# Editing a nanobody against an Archaeoglobus TetR-family regulator

The target was a TetR-family transcriptional regulatory protein from Archaeoglobus.

Target sequence: MTDQSVRIIEAALRLYMKKPPHEVSIEEIAREAKVSKSLIFYHFESKQKLLEEAVMHAFRKMMEEFNPRSVEEVVDYGIGFIAERREFIEFMMYALSQVRIEELERMFGEALEKVASLFEGCRHPRETAIALMAMLDGLSIYSLYFDLGKLEKYREIAMEFVESRRVRA

Starting nanobody, numbered sequentially along the chain: QVQLVESGGGLVQAGGSLRLSCAASGITISINAMGWYRQAPGKERELVAGISVSGDKTYYADSVKGRFTISRDNAKNTVYLQMNSLKPEDTAVYYCAAKFPFFSEPDYWGQGTQVTVSS

Modelled complex:
């Protein structure tokens, strides 16, 4: 991706986290990125394509940064988003409905590959990893509808779940 | 509110060492890439060291590589910069910064701590 493309994507992402993406206009993105509308369409076929590319860019950058070495890091990462990045969770719920299913399969598969290796000492390690990820994703979704209270309780529950899956000597 | 508070700066003679700390409150650093920037008088702010969310990848400016080490302690919500073999040209205000991974620029900045290296 070019520096201009990245600048446009980042501008779009900043706006997508402030209001529903369907309410964000190309004009607003152009103003935010300090580029013309024609430059945006030179790099992206449509507003919808820009949204898809922005989602994929965000995911790639996050995966580049997140290489957990323990289950605790996975749990703390998930809880951190619930605590700090409600706007990102809202954006992702919308964005995932806008991306092709095969891209979603690749995204979640890459995330699973990073996490699953941490479960070698657990019963059904791949399935246990998926269950933990589902728990954290579900808590993220529910945080939009419920006051979850003290997130430390959920951190403890997640860690107890994983410990219960360990194979004992 | 989000605050990044630097400490550990001061006056040190050339060849000496300092360890900067950045204590975060109002955010958890566990979802952020973290960085140390510096700004010398009359110069633009520059990235000195960066550390990924998981801590497995680090960046260092060429001018400090081999002398400075960035680290993070998520349990203490704190980032460190160990500065060894300090030189007068390292004199600057040092800023801690937090960056959400898919943005090029930091979201949050500390107020800075002065480091002065004397000959």
């Amino acid at each position: 991706m070019t520096d201009q493309s990245v600048r446009i994507i980042e501008a779009a992402l900043r706006l997508y986290m402030k209001k529903p993406p369907h309410e964000v206009s190309i004009e607003e993105i152009a103003r935010e990125a300090k580029v013309s509308k024609s430059l945006i369409f030179y790099h992206f076929e449509s507003k919808q394509k820009l949204l898809e590319e922005a989602v994929m860019h965000a995911f790639r950058k996050m995966m580049e940064e997140f290489n957990p070495r323990s289950v605790e890091e996975v749990v703390d990462y998930g809880i951190g988003f619930i605590a700090e990045r409600r706007e990102f969770i809202e954006f992702m719920m919308y964005a995932l409905s806008q991306v092709r299913i095969e891209e979603l399969e690749r995204m979640f598969g890459e995330a699973l590959e990073k996490v699953a290796s941490l479960f070698e000492g657990c019963r059904h390690p791949r399935e246990t990893a998926i269950a933990l990820m589902a728990m954290l994703d579900g808590l993220s979704i529910y945080s939009l509808y419920f006051d979850l209270g003290k997130l430390e309780k959920y951190r403890e529950i997640a860690m107890e779940f994983v410990e219960s899956r360990r194979v004992r000597a | 509110q989000v605050q990044l508070v630097e400490s550990g700066g001061g006056l040190v003679q050339a060849g000496g060492s300092l360890r900067l700390s950045c204590a975060a409150s109002g955010i958890t650093i566990s979802i952020n890439a973290m960085g140390w920037y510096r700004q010398a008088p009359g110069k633009e702010r520059e990235l000195v060291a960066g550390i990924s969310v998981s801590g497995d990848k680090t960046y260092y400016a060429d001018s400090v590589k081999g002398r400075f080490t960035i680290s993070r302690d998520n349990a203490k919500n704190t980032v460190y910069l160990q500065m060894n073999s300090l030189k007068p040209e390292d004199t600057a205000v040092y800023y801690c910064a937090a960056k959400f991974p898919f943005f090029s620029e930091p979201d949050y900045w500390g107020q800075g701590t002065q480091v002065t290296v004397s000959s």

All structures and outcomes were computed, and none was measured experimentally.

## Asp56Ser + Tyr108Glu

Asp56Ser + Tyr108Glu came out behind the starting nanobody, the first reference, in the prediction. In CDR2, Asp56 had hydrogen-bonded to target Asn67, whereas the shorter serine only grazed target Arg69. Neighbouring Ser54 and Lys57 each lost a hydrogen bond to the target backbone, suggesting a loosened loop. In CDR3, Glu108 gave up the tyrosine's marginal contact with target Arg85.

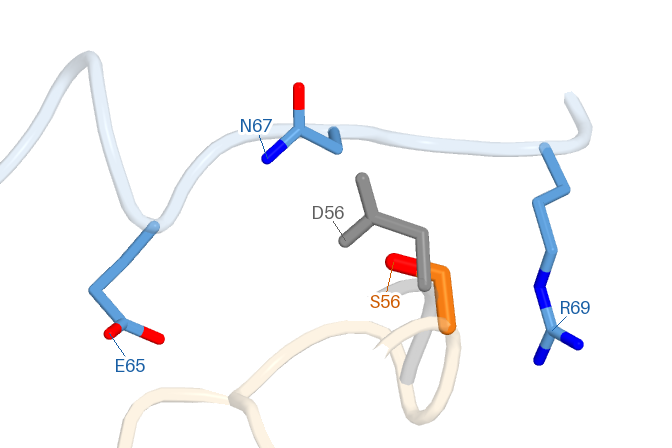
Asp56Ser, with the old side chain in gray, the new in orange, and target Glu65, Asn67 and Arg69 in blue. In every panel, a dashed line is a polar contact in that particular model; the description keeps to bonds found in a majority of the models.

## Ile31Gly + Phe100Leu + Asp107Glu

The prediction put Ile31Gly + Phe100Leu + Asp107Glu far behind. Ile31 in CDR1 had rested against target Tyr77, Gly80 and Phe81. In CDR3, Phe100 had covered target Phe81, Arg85 and Phe88, and Asp107 had paired with that arginine. The variant could not be placed reliably. Removing the hydrophobic side chain at 31 was a plausible cause, though not an isolated one.

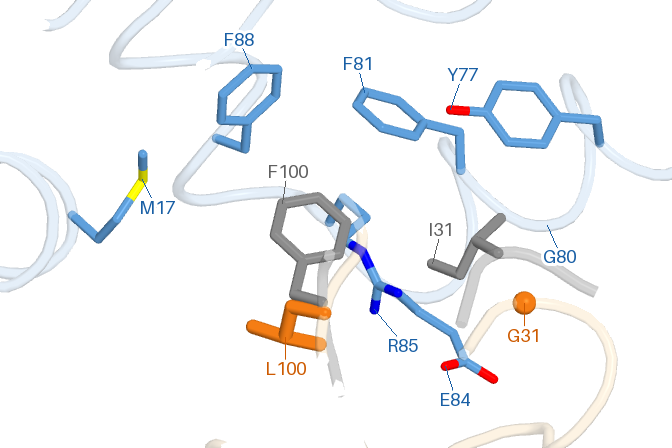
Ile31Gly and Phe100Leu near target Tyr77, Gly80, Phe81, Arg85 and Phe88.

## Asn32Asp + Ser54Ala

With Asn32Asp + Ser54Ala, the nanobody came out behind. Asp32 in CDR1 gained a salt bridge to target Arg85 but brought its negative charge close to target Glu84. Ala54 lost the serine's hydrogen bonds to the target backbone at Glu65 and Asn67. Repulsion and lost bonds probably outweighed the new ion pair.

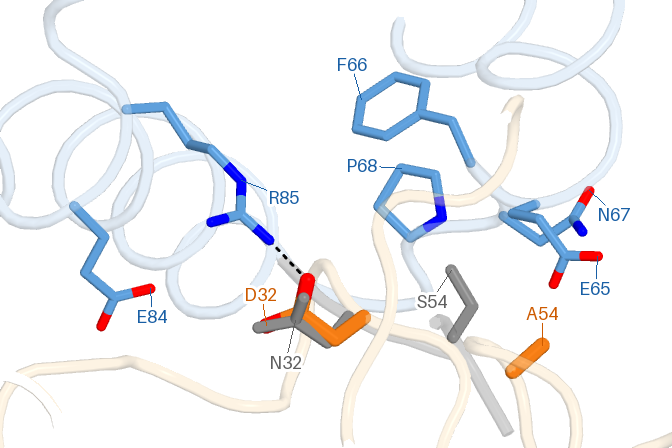
Asn32Asp and Ser54Ala with target Glu65, Asn67, Glu84 and Arg85.

## Ser52Lys + Phe103Trp + Tyr108Val

Ser52Lys + Phe103Trp + Tyr108Val fell far behind in the prediction. Phe103 in CDR3 had lain against target Glu10, Leu13 and Arg14, while Ser52 and Tyr108 had only brushed the target. Larger residues at 52 and 103 may have crowded the interface, but no dependable model of the complex emerged to confirm this.

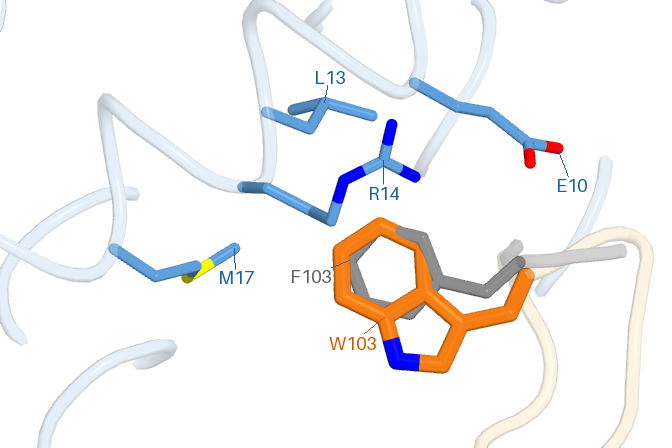
Phe103Trp beside target Glu10, Leu13, Arg14 and Met17.

## Thr28Arg + Lys99Arg + Phe100Leu

Thr28Arg + Lys99Arg + Phe100Leu came out ahead in the prediction and became the reference. Arg28 in CDR1 kept the threonine's backbone hydrogen bond to target Glu84, stretched along target Gly80, Ala83 and Glu84, and formed a salt bridge with target Glu152. In CDR3, Arg99 paired with target Glu65, where lysine had made no lasting contact. Leu100 retained target Phe81 and Arg85 but lost Phe88. The arginines' long reach toward acidic groups offered a likely explanation, although no edit was tested alone.

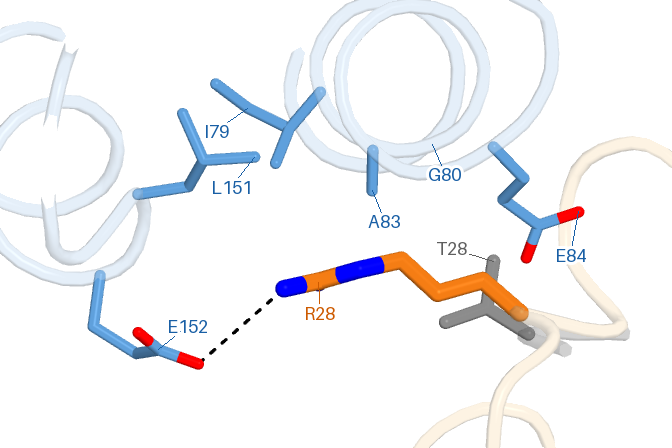
Thr28Arg with target Gly80, Ala83, Glu84 and Glu152.

## Ile31Asn + Ala33Gly + Tyr108Leu

Against the new reference, Ile31Asn + Ala33Gly + Tyr108Leu came out behind. Asn31 stayed on target Tyr77, Gly80 and Phe81 and added a hydrogen bond to the Tyr77 backbone, but binder Arg28 lost its backbone bond and packing with target Glu84. A polar amide probably suited this aromatic patch less than isoleucine did. Positions 33 and 108 had little contact before or after.

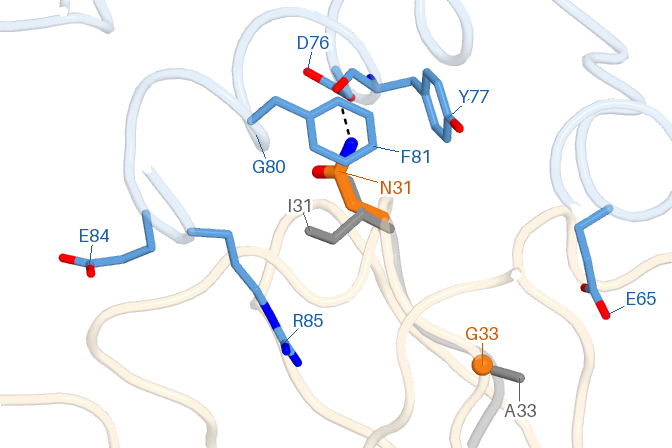
Ile31Asn and Ala33Gly near target Glu65, Tyr77, Gly80, Phe81 and Glu84.

## Asp107Pro

The single edit Asp107Pro left the nanobody far behind, with no trustworthy predicted placement. Proline removed the carboxylate that had paired with target Arg85. It also restricts the backbone, so a distorted CDR3 may have compounded the loss.

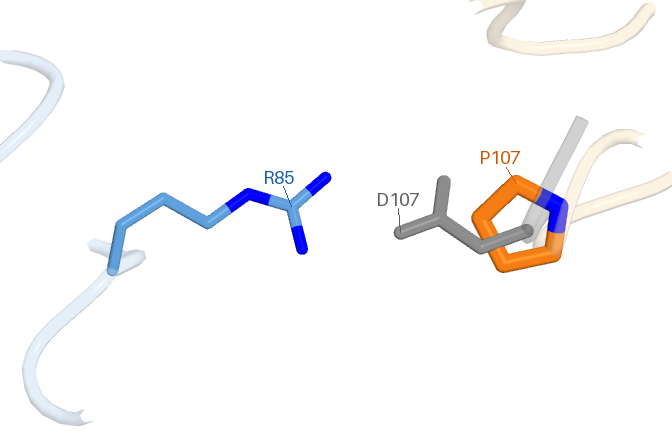
Asp107Pro beside target Arg85, with the variant superimposed on the reference's pose.

## Ile31Val + Asp56Ser

Ile31Val + Asp56Ser came out far behind in the prediction. Valine kept the aromatic patch but no longer reached target Glu84. Ser56 lost the hydrogen bond to target Asn67, and binder Ser54 and Lys57 again lost bonds to the target backbone. This recurrence suggested that Asp56 supported the CDR2 network, though valine may have added to the cost.

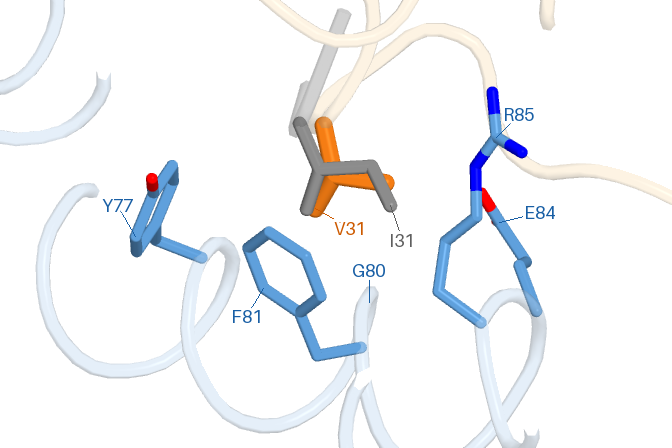
Ile31Val against target Tyr77, Gly80, Phe81 and Glu84.

## Ser54Arg + Phe102Trp

The prediction placed Ser54Arg + Phe102Trp behind the reference. Arg54 kept a bond to the target backbone at Asn67, lost those at Glu65, and approached the like-charged target Arg69. In CDR3, Trp102 met the same target residues as phenylalanine: Leu13, Met17, Ala58, Lys61, Met62 and Phe88. The contacts pointed more to position 54, without clearing the larger ring.

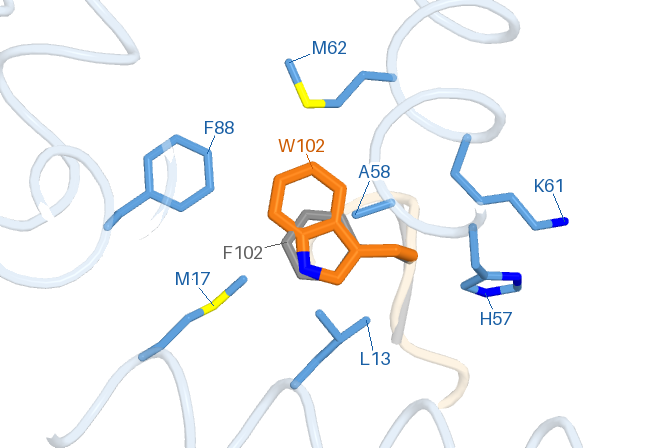
Phe102Trp among target Leu13, Met17, Ala58, Lys61, Met62 and Phe88.

## Ser30Gln + Ile31Tyr + Ser52Leu

The variant Ser30Gln + Ile31Tyr + Ser52Leu came out behind. Gln30 lost the serine's hydrogen bond to the backbone of target Asp76. Tyr31 left target Tyr77 and Phe81 for Ala83 and Arg85, perhaps because its ring was too large for the original site. Leu52 still contacted target Glu65, but binder Val53 lost its packing. New CDR3 contacts apparently did not compensate.

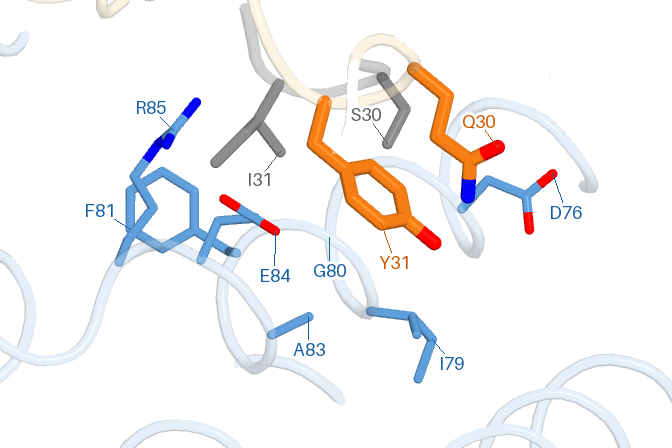
Ser30Gln and Ile31Tyr with target Asp76, Gly80, Phe81, Ala83, Glu84 and Arg85.

## Ser54Asn

Ser54Asn finished about level in the prediction and was not carried forward. Asparagine kept the bond to the backbone of target Asn67 and exchanged those to target Glu65 for bonds to Arg69 and Glu73. One polar network seemed to substitute for another.

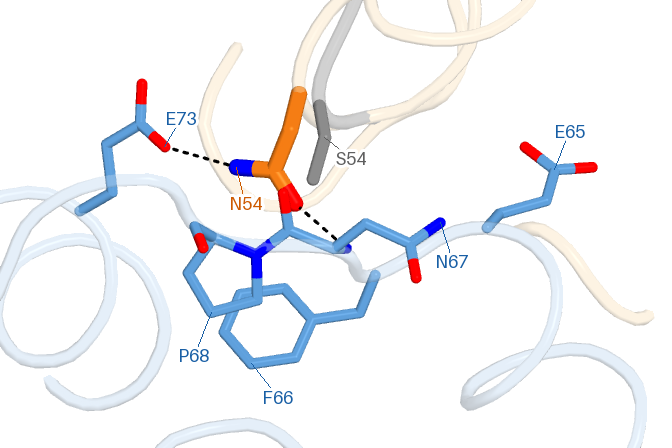
Ser54Asn beside target Glu65, Phe66, Asn67 and Glu73.

## Asp107Glu

On its own, Asp107Glu came out ahead and was adopted into the reference. Both acids formed a salt bridge with target Arg85. Elsewhere, binder Val53 gained a main-chain hydrogen bond with target Glu65, while Ile27, Ser30 and Pro101 of the binder lost contacts. The extra methylene may have eased the ion pair's geometry, but the contacts alone did not explain the gain.

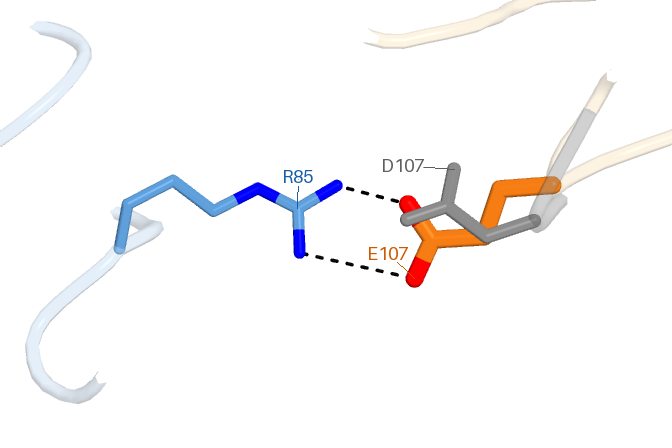
Asp107Glu next to target Arg85.

## Arg99Tyr + Leu100Ala

Arg99Tyr + Leu100Ala dropped behind in the prediction. Tyr99 lost the salt bridge to target Glu65 and found no steady partner. Ala100 only skimmed target Arg85, where leucine had covered both it and Phe81. Binder Pro101 and Phe102 picked up target Phe81 at the expense of other contacts, as though the loop had shifted into the vacated space.

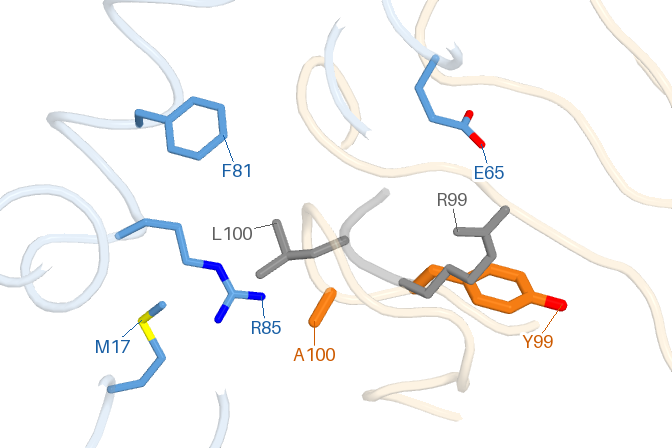
Arg99Tyr and Leu100Ala with target Met17, Glu65, Phe81 and Arg85.

## Ser30Leu + Phe103Leu

The prediction put Ser30Leu + Phe103Leu ahead, and both edits entered the reference. Leu30 lay against target Asp76, which serine by then scarcely reached. Leu103 kept target Glu10 and Arg14 but released Leu13 and Met17, and binder Phe102 took up the Leu13 contact. Added CDR1 packing, a better-seated CDR3, or both could have accounted for the gain.

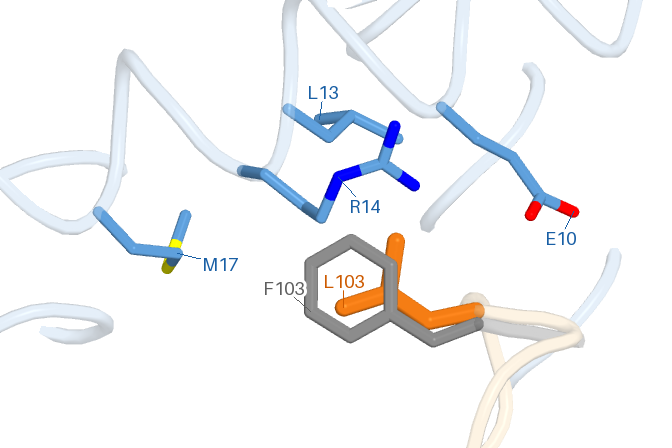
Phe103Leu beside target Glu10, Leu13, Arg14 and Met17.

## Arg28Thr + Ser104Thr + Glu107Asp

Arg28Thr + Ser104Thr + Glu107Asp came out far behind. Thr28 kept its backbone bond but lost the arginine's packing and salt bridge, which in this reference was to target Glu84. In CDR3, Thr104 retained the side-chain bond to target Glu10 but not the backbone one. Asp107 still paired with target Arg85 but sat near the like-charged Glu87. The two reversions probably contributed, given the earlier gains.

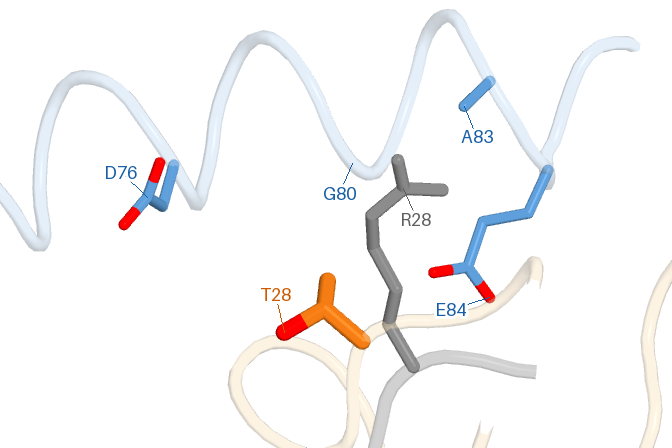
Arg28Thr with target Asp76, Gly80, Ala83 and Glu84.

## Ile27Leu + Phe102Tyr + Ser104Leu

In the prediction, Ile27Leu + Phe102Tyr + Ser104Leu ended behind the reference. Position 27 in CDR1 remained peripheral. Tyr102 traded target Leu13 and Lys61 for Met17 and Phe81, and Leu104 added packing but lost the hydroxyl's bond to target Glu10. Binder Arg99 also drew near the positive target Lys61. Adding a hydroxyl to a hydrophobic site while removing one from a polar site may have been costly.

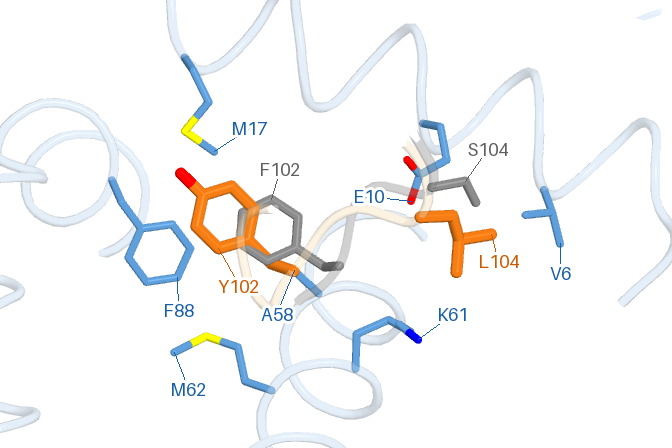
Phe102Tyr and Ser104Leu among target Val6, Glu10, Met17, Lys61, Met62 and Phe88.

## The resulting nanobody and the target's preferences

The best design carried Thr28Arg + Ser30Leu + Lys99Arg + Phe100Leu + Phe103Leu + Asp107Glu. It came out far ahead of the start in the prediction, with a confidently modelled interface.

Final sequence: QVQLVESGGGLVQAGGSLRLSCAASGIRILINAMGWYRQAPGKERELVAGISVSGDKTYYADSVKGRFTISRDNAKNTVYLQMNSLKPEDTAVYYCAARLPFLSEPEYWGQGTQVTVSS

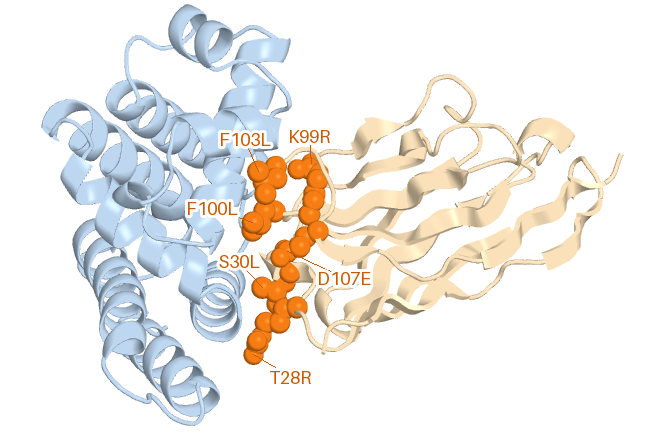
The final complex, with the target in pale blue, the nanobody in pale orange and its changed side chains as orange spheres.

The predictions favored a hydrophobic core, with binder Phe102 among target Leu13, Ala58, Met62 and Phe88, Pro101 on target Met62, and Ile31 on target Tyr77, Gly80 and Phe81. Leucine served at binder positions 30, 100 and 103, though each arrived alongside other edits.

Around this core they favored long, complementary charges: Arg28 for target Glu84, Arg99 for target Glu65, and Glu107 for target Arg85, the only gain traced to a single edit. Small polar residues suited the remaining sites, with serine or asparagine at 54 and aspartate at 56 facing target Asn67, and Ser104 facing target Glu10.

The predictions argued against proline at 107. Less certainly, because these edits came in combinations, they disfavored a smaller, polar or aromatic residue at 31, serine at 56, removal of hydrogen-bonding side chains at 54 or 104, and charges placed beside like charges on the target.